# Substitutions in a nanobody against a CoA-binding domain-containing protein

Target, a CoA-binding domain-containing protein: MYGDEAAVRKILTGLGDTWAIVGLSSNQRRAAYGVAEVLQRYGKRVVPVHPKAETVHGEQGYASLADIPFDVDVVDVFVNSDLAGAVADEAVSKGAKAVWFQLDVIDEAAYDRTRAAGLEMVMDRCPAIEIPRLG

Starting nanobody, numbered sequentially along its chain: DVQLQASGGGSVQAGGSLRLSCVASQNLSISGAVGWYRQVPGSQRERVALILLGSIEYAGSVEGRFTISRDNAKNSIYLQMNNLKPEDSAVYYCRAKSLHTYWGQGTQVTVSS

Co-folded model of the target and the binder:
């Protein structure tokens, strides 16, 4: 819906491999848990970001993007639409190359300003759906 | 092209139950996502339940009361709604997301206090 096929391909294959996953905890009932594993199998380094800062899928977690002591390439957002815009702003401040809003995460104003800051961005998309279609 | 037909809505008293059905015109992808959403006039459509990668998520307001399920043999998605409350009143839509997004036309649920 938001972001075209070229943007999806670029984020998944062309902007580096370090993905901060905002909303990723050890709760296996949440979509973030399974989607992070899909990204790992695809060759991405996943970095869990959640207030609990848990280790998930063998990766050290952090309480915020700012707490991550290294650069990230993509910020993948599972928090609800009311909170997602602030996370996108944090991704811009962190120096990320792209922001990815998951299924049902939509904030058009955040989309516009993130794109204006020079980042790639998609909304209402999921890597678990998109990766099989890359061929 | 996939067409979704939602049904099963109606009027019930608070505490009652309804079962919504959504039938797809062709096979729903296992790698895709399916869900139920609801909308009241003047508000944006909000997610109620989602199946993705075999995981099931619910909105906090319905957890423990609603159950989403799918039957791939019948190309169908269901929402069992128990212990209904007046605030559950809305038009309910099913959604299938793969490469494209497909929406059902909606079915009205009205819960009287």
């Amino acid at each position: 819906m938001y972001g075209d096929e070229a943007a999806v391909r670029k984020i998944l294959t062309g902007l580096g491999d370090t993905w901060a996953i905002v909303g990723l905890s050890s709760n296996q009932r949440r979509a973030a848990y399974g989607v992070a594993e899909v990204l790992q199998r695809y060759g991405k380094r996943v970095v869990p970001v959640h207030p609990k800062a848990e280790t998930v899928h063998g990766e050290q977690g952090y309480a915020s993007l700012a707490d991550i002591p290294f650069d990230v390439d993509v910020v993948d957002v599972f928090v609800n639409s009311d909170l997602a815009g602030a996370v996108a702003d944090e991704a811009v401040s962190k120096g990320a190359k792209a922001v990815w809003f998951q299924l049902d995460v939509i904030d058009e104003a955040a989309y516009d300003r993130t794109r204006a800051a020079g980042l790639e961005m998609v909304m209402d998309r999921c890597p678990a759906i998109e990766i099989p279609r890359l061929g | 092209d996939v067409q979704l037909q939602a049904s099963g809505g109606g009027s019930v008293q608070a505490g009652g139950s309804l079962r919504l059905s959504c039938v797809a015109s062709q096979n729903l992808s296992i790698s895709g996502a399916v869900g139920w959403y609801r909308q009241v006039p003047g508000s944006q459509r909000e997610r109620v339940a989602l199946i993705l990668l075999g995981s099931i998520e619910y909105a906090g307001s319905v957890e423990g009361r609603f159950t989403i399920s799918r039957d791939n043999a019948k190309n169908s998605i269901y929402l069992q709604m128990n212990n209904l409350k007046p605030e559950d009143s809305a038009v309910y839509y099913c959604r299938a997301k793969s490469l494209h997004t497909y929406w059902g036309q909606g079915t009205q649920v009205t819960v009287s206090s």

Nothing was measured; all structures and outcomes below were computed predictions.

## 1. E57W

Binder E57, in CDR2, lay against target R30 and A31, forming a salt bridge with the former and a hydrogen bond to the latter's backbone. The predicted effect of E57W on binding was strongly detrimental. The mutant had no reliable pose, perhaps because tryptophan added bulk while removing the complementary charge. The starting design remained the current lead.

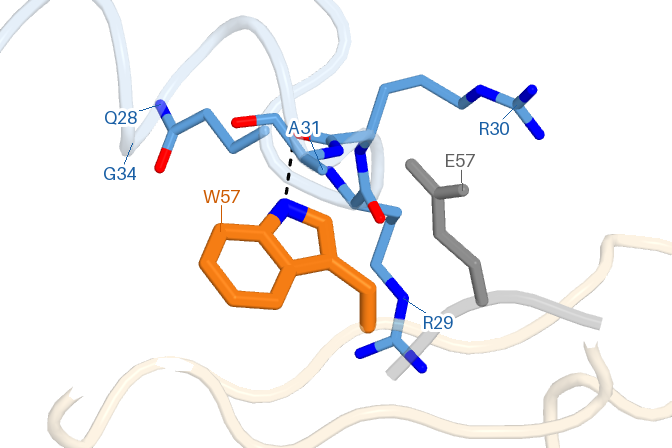
E57W near target R29, R30 and A31, with the old side chain gray, the new one orange and target residues blue. In every panel, a dashed line is a polar contact in that particular model; only those that persist from model to model count as bonds in the text.

## 2. K97R

In CDR3, K97 rested on target L103, near the like-charged R125. K97R tended to improve modelled binding and became the current lead. Arginine kept the packing and formed salt bridges with target D104 and D124, probably helped by its longer reach and broader charged group. Binder L99 gained a backbone hydrogen bond to target R133, while binder E57 lost its packing.

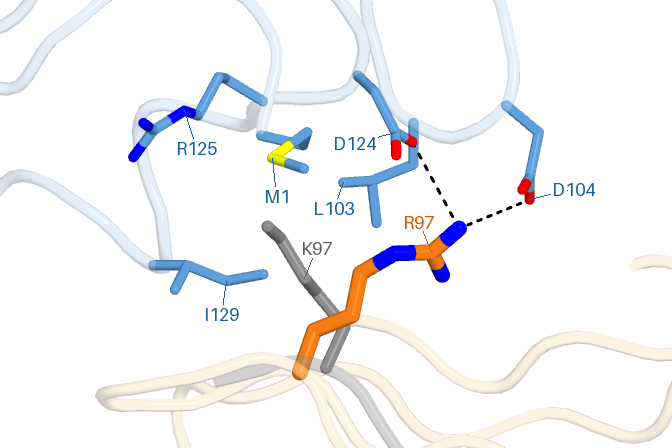
K97R beside target L103, D104, D124 and R125.

## 3. S55G

CDR2 residue S55 only grazed target R29, R30 and A31. S55G was predicted to leave the nanobody much better able to bind, and was carried forward. Glycine made little contact itself, but binder I56 gained a backbone-to-backbone hydrogen bond with target R29, and binder L52 settled against target A31 and V35. Glycine's backbone freedom may have let the loop fit more closely.

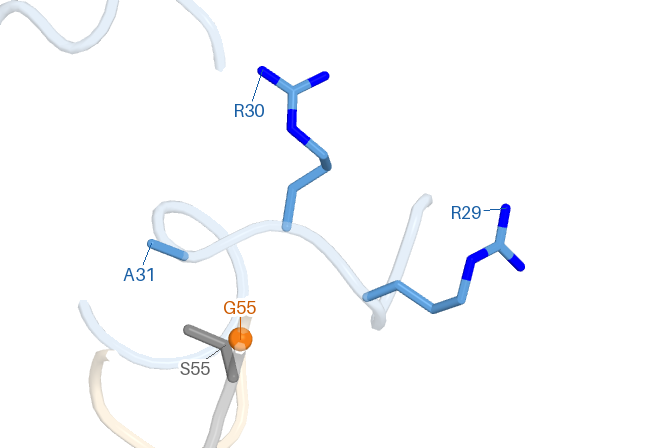
S55G near target R29, R30 and A31.

## 4. I30G

Binder I30, in CDR1, had no consistent contact with the target. The computed effect of I30G on binding was detrimental, and it was dropped. Glycine also stayed clear of the target, while the backbone hydrogen bond from binder L99 to target R133 disappeared. The contacts explained little; isoleucine may have supported the nanobody's own loops.

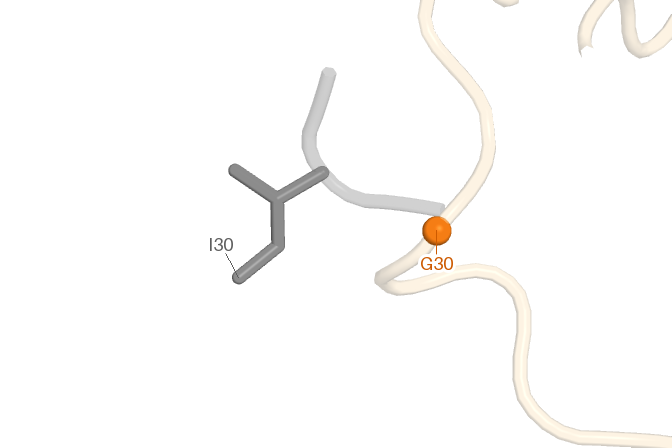
I30G, with the old binder laid onto the new pose and no target residue close enough to draw.

## 5. H100G

H100, in CDR3, lacked a steady partner on the target. H100G tended to leave predicted binding alone, so the current lead kept histidine. Glycine merely brushed target R133, suggesting that this side chain contributed little.

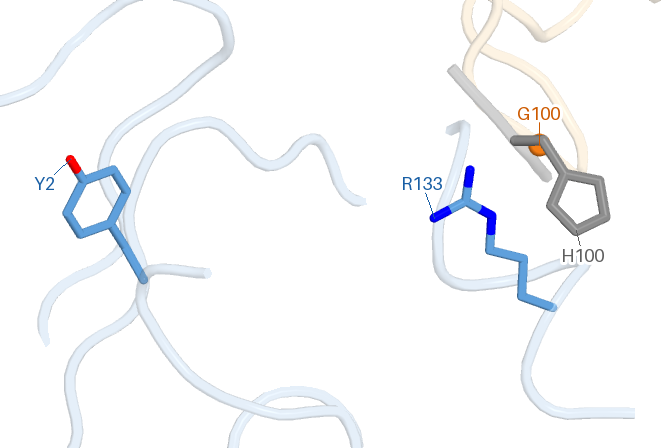
H100G near target Y2 and R133.

## 6. R97V

Binder R97 lay against target L103, paired with D104 and D124, and hydrogen-bonded to the D124 backbone. R97V was predicted to leave the nanobody far less able to bind, and was discarded. Valine touched target I129 instead, and binder I56 lost its bond to target R29. Binder R95 picked up target D124, but apparently could not make up for a short, uncharged residue facing two aspartates.

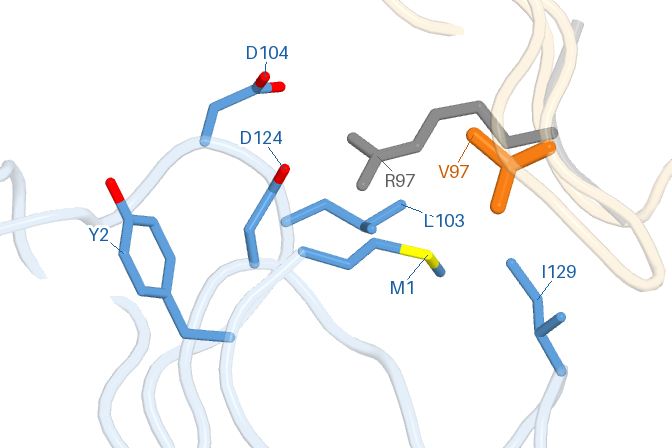
R97V among target L103, D104, D124 and I129.

## 7. S31R/L52K/L99D

Binder S31 (CDR1) skimmed target A128 and I129, L52 (CDR2) nestled against target A31, V35 and C126, and L99 (CDR3) met target R133 through packing and a backbone hydrogen bond. The modelled effect of S31R/L52K/L99D on binding was severely detrimental, and the current lead stood. No dependable pose emerged. Placing lysine's charge on a nonpolar patch was a plausible cause, although no substitution was tested alone.

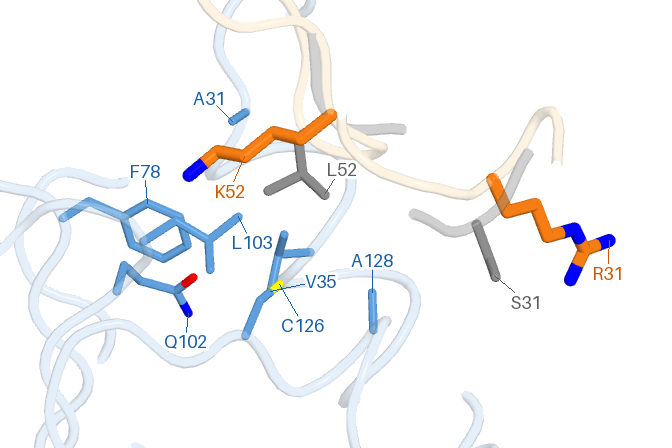
L52K and S31R laid onto the earlier design's pose, near target A31, V35, C126 and A128.

## 8. S31W/G32I/L52Y/L53Q

In CDR1, S31 and G32 lightly touched target I129, with S31 also near target A128. In CDR2, L52 contacted target A31, V35 and C126, and L53 covered target G34, V35 and A128. S31W/G32I/L52Y/L53Q tended to worsen predicted binding greatly and was set aside. The mutant could not be placed with confidence. Three enlarged side chains may have crowded the interface, or glutamine may have suited the nonpolar surface poorly.

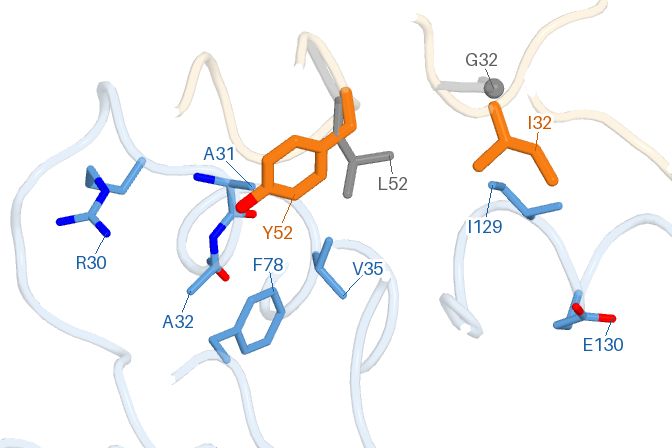
L52Y and G32I laid onto the earlier design's pose, near target A31, V35 and I129.

## 9. S31N/G32A/L52I/S98T

Binder S31, G32 and S98 (CDR3) all grazed target I129, while binder L52 sat on target A31, V35 and C126. S31N/G32A/L52I/S98T was predicted to leave the nanobody better able to bind, and became the current lead.

Binder N31 hydrogen-bonded to the backbone of target A128, and I52 exchanged target V35 for I129; binder A32 and T98 made little or no contact. Elsewhere in the binder, L99 spread onto target I129 and E130 but lost its hydrogen bond, and R97 lost its bridge to target D104. These modest changes in shape may have refined the fit, though none could be credited separately.

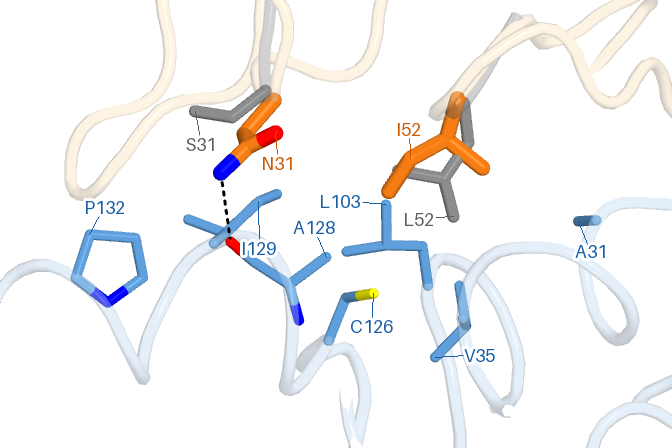
L52I and S31N beside target A31, C126, A128 and I129.

## 10. L53E/G54N/L99F

In CDR2, L53 rested on target V35 and A128, and G54 had no stable contact; binder L99 lay along target I129, E130 and R133. The predicted effect of L53E/G54N/L99F on binding was strongly detrimental, and the mutant was dropped. It yielded no trustworthy pose. Glutamate on a nonpolar surface was a likely liability, but the other substitutions could also have contributed.

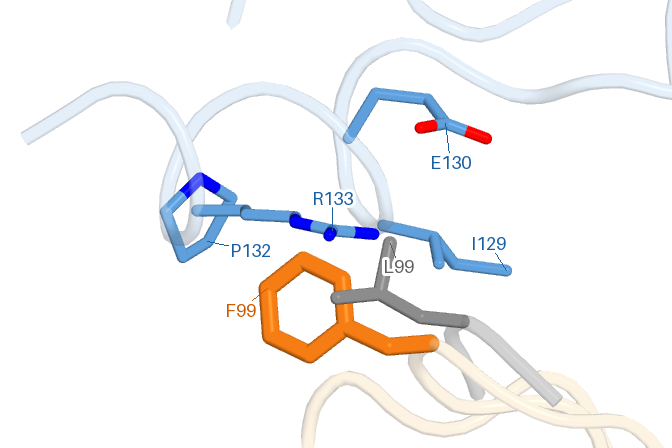
L99F laid onto the earlier design's pose, near target I129, E130 and R133.

## 11. N31H/L53Y/I56L

Binder N31 and I56 bonded to the target backbone at A128 and R29, respectively, and binder L53 touched target V35 and A128. N31H/L53Y/I56L tended to worsen computed binding and was not kept. Histidine traded the hydrogen bond for contact with target P132, tyrosine reached target G34 and V38 instead of V35, and leucine preserved the backbone bond. The lost bond or the shifted packing may have been responsible.

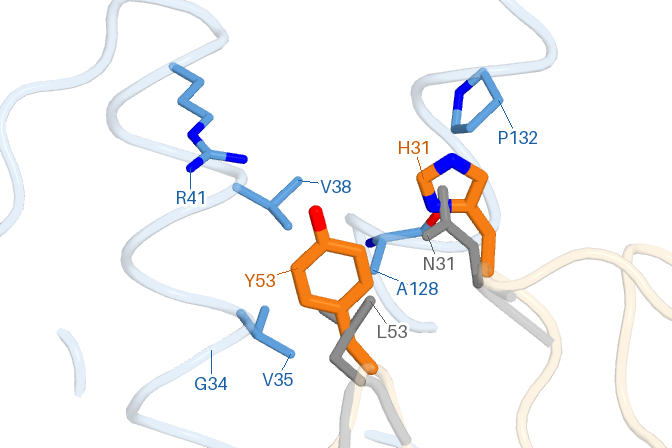
L53Y and N31H near target V35, V38, A128 and P132.

## 12. G54K/L99G/T101S

Binder G54 and T101 (CDR3) had no lasting contacts, whereas L99 leaned on target I129, E130 and R133. G54K/L99G/T101S was predicted to leave the nanobody better able to bind, and became the current lead.

In the binder, K54 brushed target Q28 and R29, G99 made only faint contacts, and S101 had no steady partner. Binder N31 lost its hydrogen bond, but R97 regained target D104 and no longer sat close to target R125. Better charge pairing may have outweighed the lost packing, though the responsible substitution was not isolated.

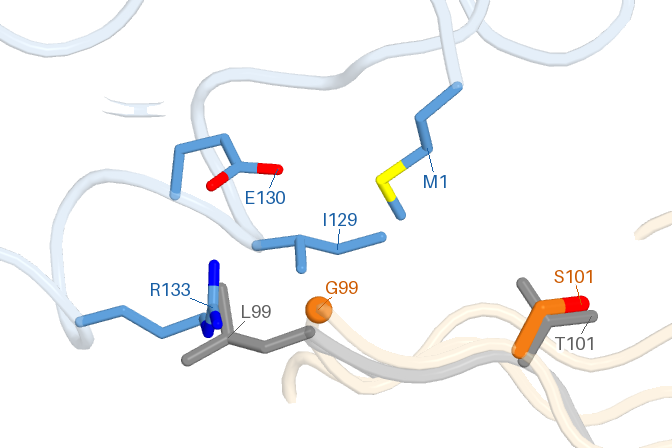
L99G and T101S with target M1, I129, E130 and R133.

## 13. R97V

In the current lead, R97 again touched target L103 and engaged both D104 and D124. The modelled effect of R97V on binding was detrimental, so arginine stayed. Valine contacted target L103 and I129, and binder R95 bridged to target D124. The penalty was milder than before, but nonpolar contact still seemed a poor replacement for arginine's polar network.

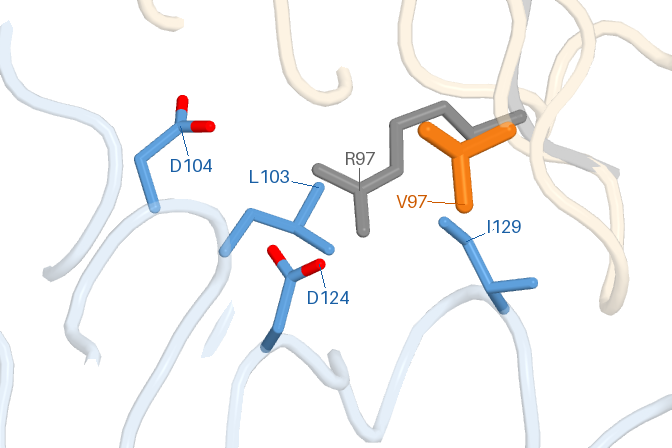
R97V beside target L103, D104, D124 and I129.

## 14. I52F

Binder I52 fitted among target A31, C126 and I129. I52F tended to weaken predicted binding and was rejected. Phenylalanine reached target L103 in place of A31. Binder R47 (framework) lost its hydrogen bond to the target L103 backbone, L50 (CDR2) lost its packing there, and E57 no longer lay against target A31. The larger ring probably displaced its neighbors.

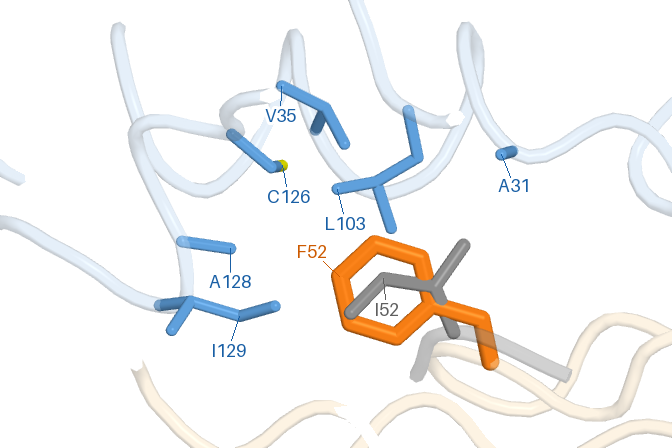
I52F among target A31, L103, C126 and I129.

## 15. L50I/I56V/R97T/G99Y

Binder L50 touched target L103, I56 bonded to target R29, R97 held target D104 and D124, and G99 skimmed target M1, I129 and R133. L50I/I56V/R97T/G99Y was predicted to leave the nanobody far less able to bind, and was discarded. Isoleucine scarcely reached target L103, valine kept the backbone bond, threonine met target I129, and tyrosine rested on target R133. Losing arginine's salt bridges probably contributed, as with R97V.

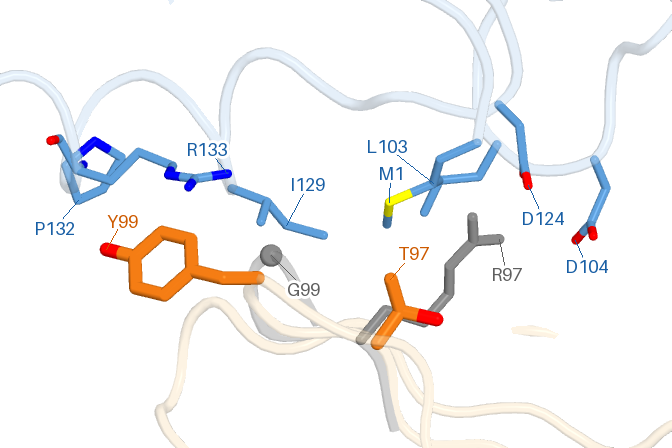
R97T and G99Y near target D104, D124, I129 and R133.

## 16. T98K

Binder T98 made glancing contact with target I129 and R133. The computed effect of T98K on binding was detrimental, and threonine was retained. Lysine only grazed target I129, so the contacts offered no clear explanation.

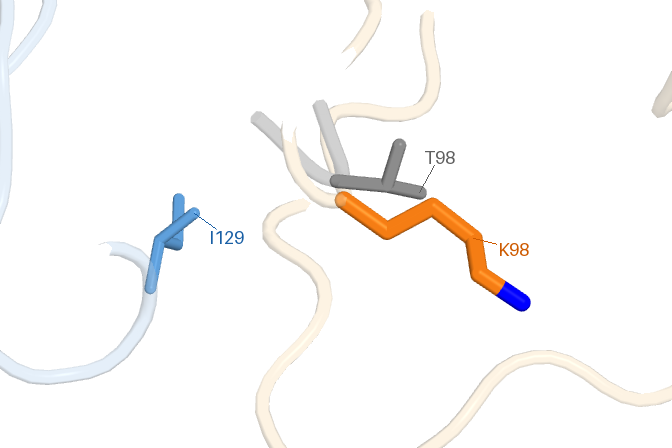
T98K beside target I129.

## The final design and what the target favored

Mutant 12 was the best overall, with a confidently modelled interface and far better predicted binding than the start. It carried S31N/G32A/L52I/G54K/S55G/K97R/S98T/L99G/T101S.

Final sequence: DVQLQASGGGSVQAGGSLRLSCVASQNLSINAAVGWYRQVPGSQRERVALIILKGIEYAGSVEGRFTISRDNAKNSIYLQMNNLKPEDSAVYYCRARTGHSYWGQGTQVTVSS

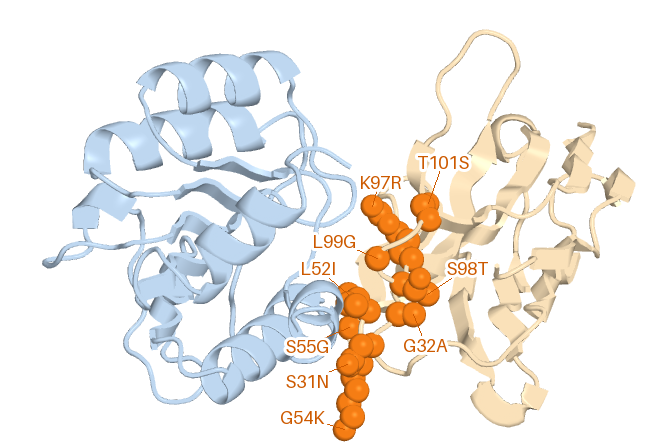
The final complex, with the target pale blue, the binder pale orange and side chains that differ from the start as orange spheres.

The predictions favored positive charge facing target D104 and D124. Binder R97 paired with both and outperformed lysine and valine, while binder R47 and R95 added salt bridges to D104, and framework Y37 a hydrogen bond.

They also favored medium-sized aliphatic side chains in CDR2: L50 against target L103, I52 against target A31, C126 and I129, and L53 against target G34, V35 and A128. Glycine was preferred at binder position 55, apparently allowing the I56 backbone to pair with target R29, and glutamate at binder position 57 complemented target R30.

The predictions disfavored tryptophan at binder position 57, phenylalanine at 52, glycine at 30, lysine at 98 and short, uncharged residues at 97. Charged or polar residues at 52 and 53 also looked worth avoiding, although they appeared only alongside other substitutions.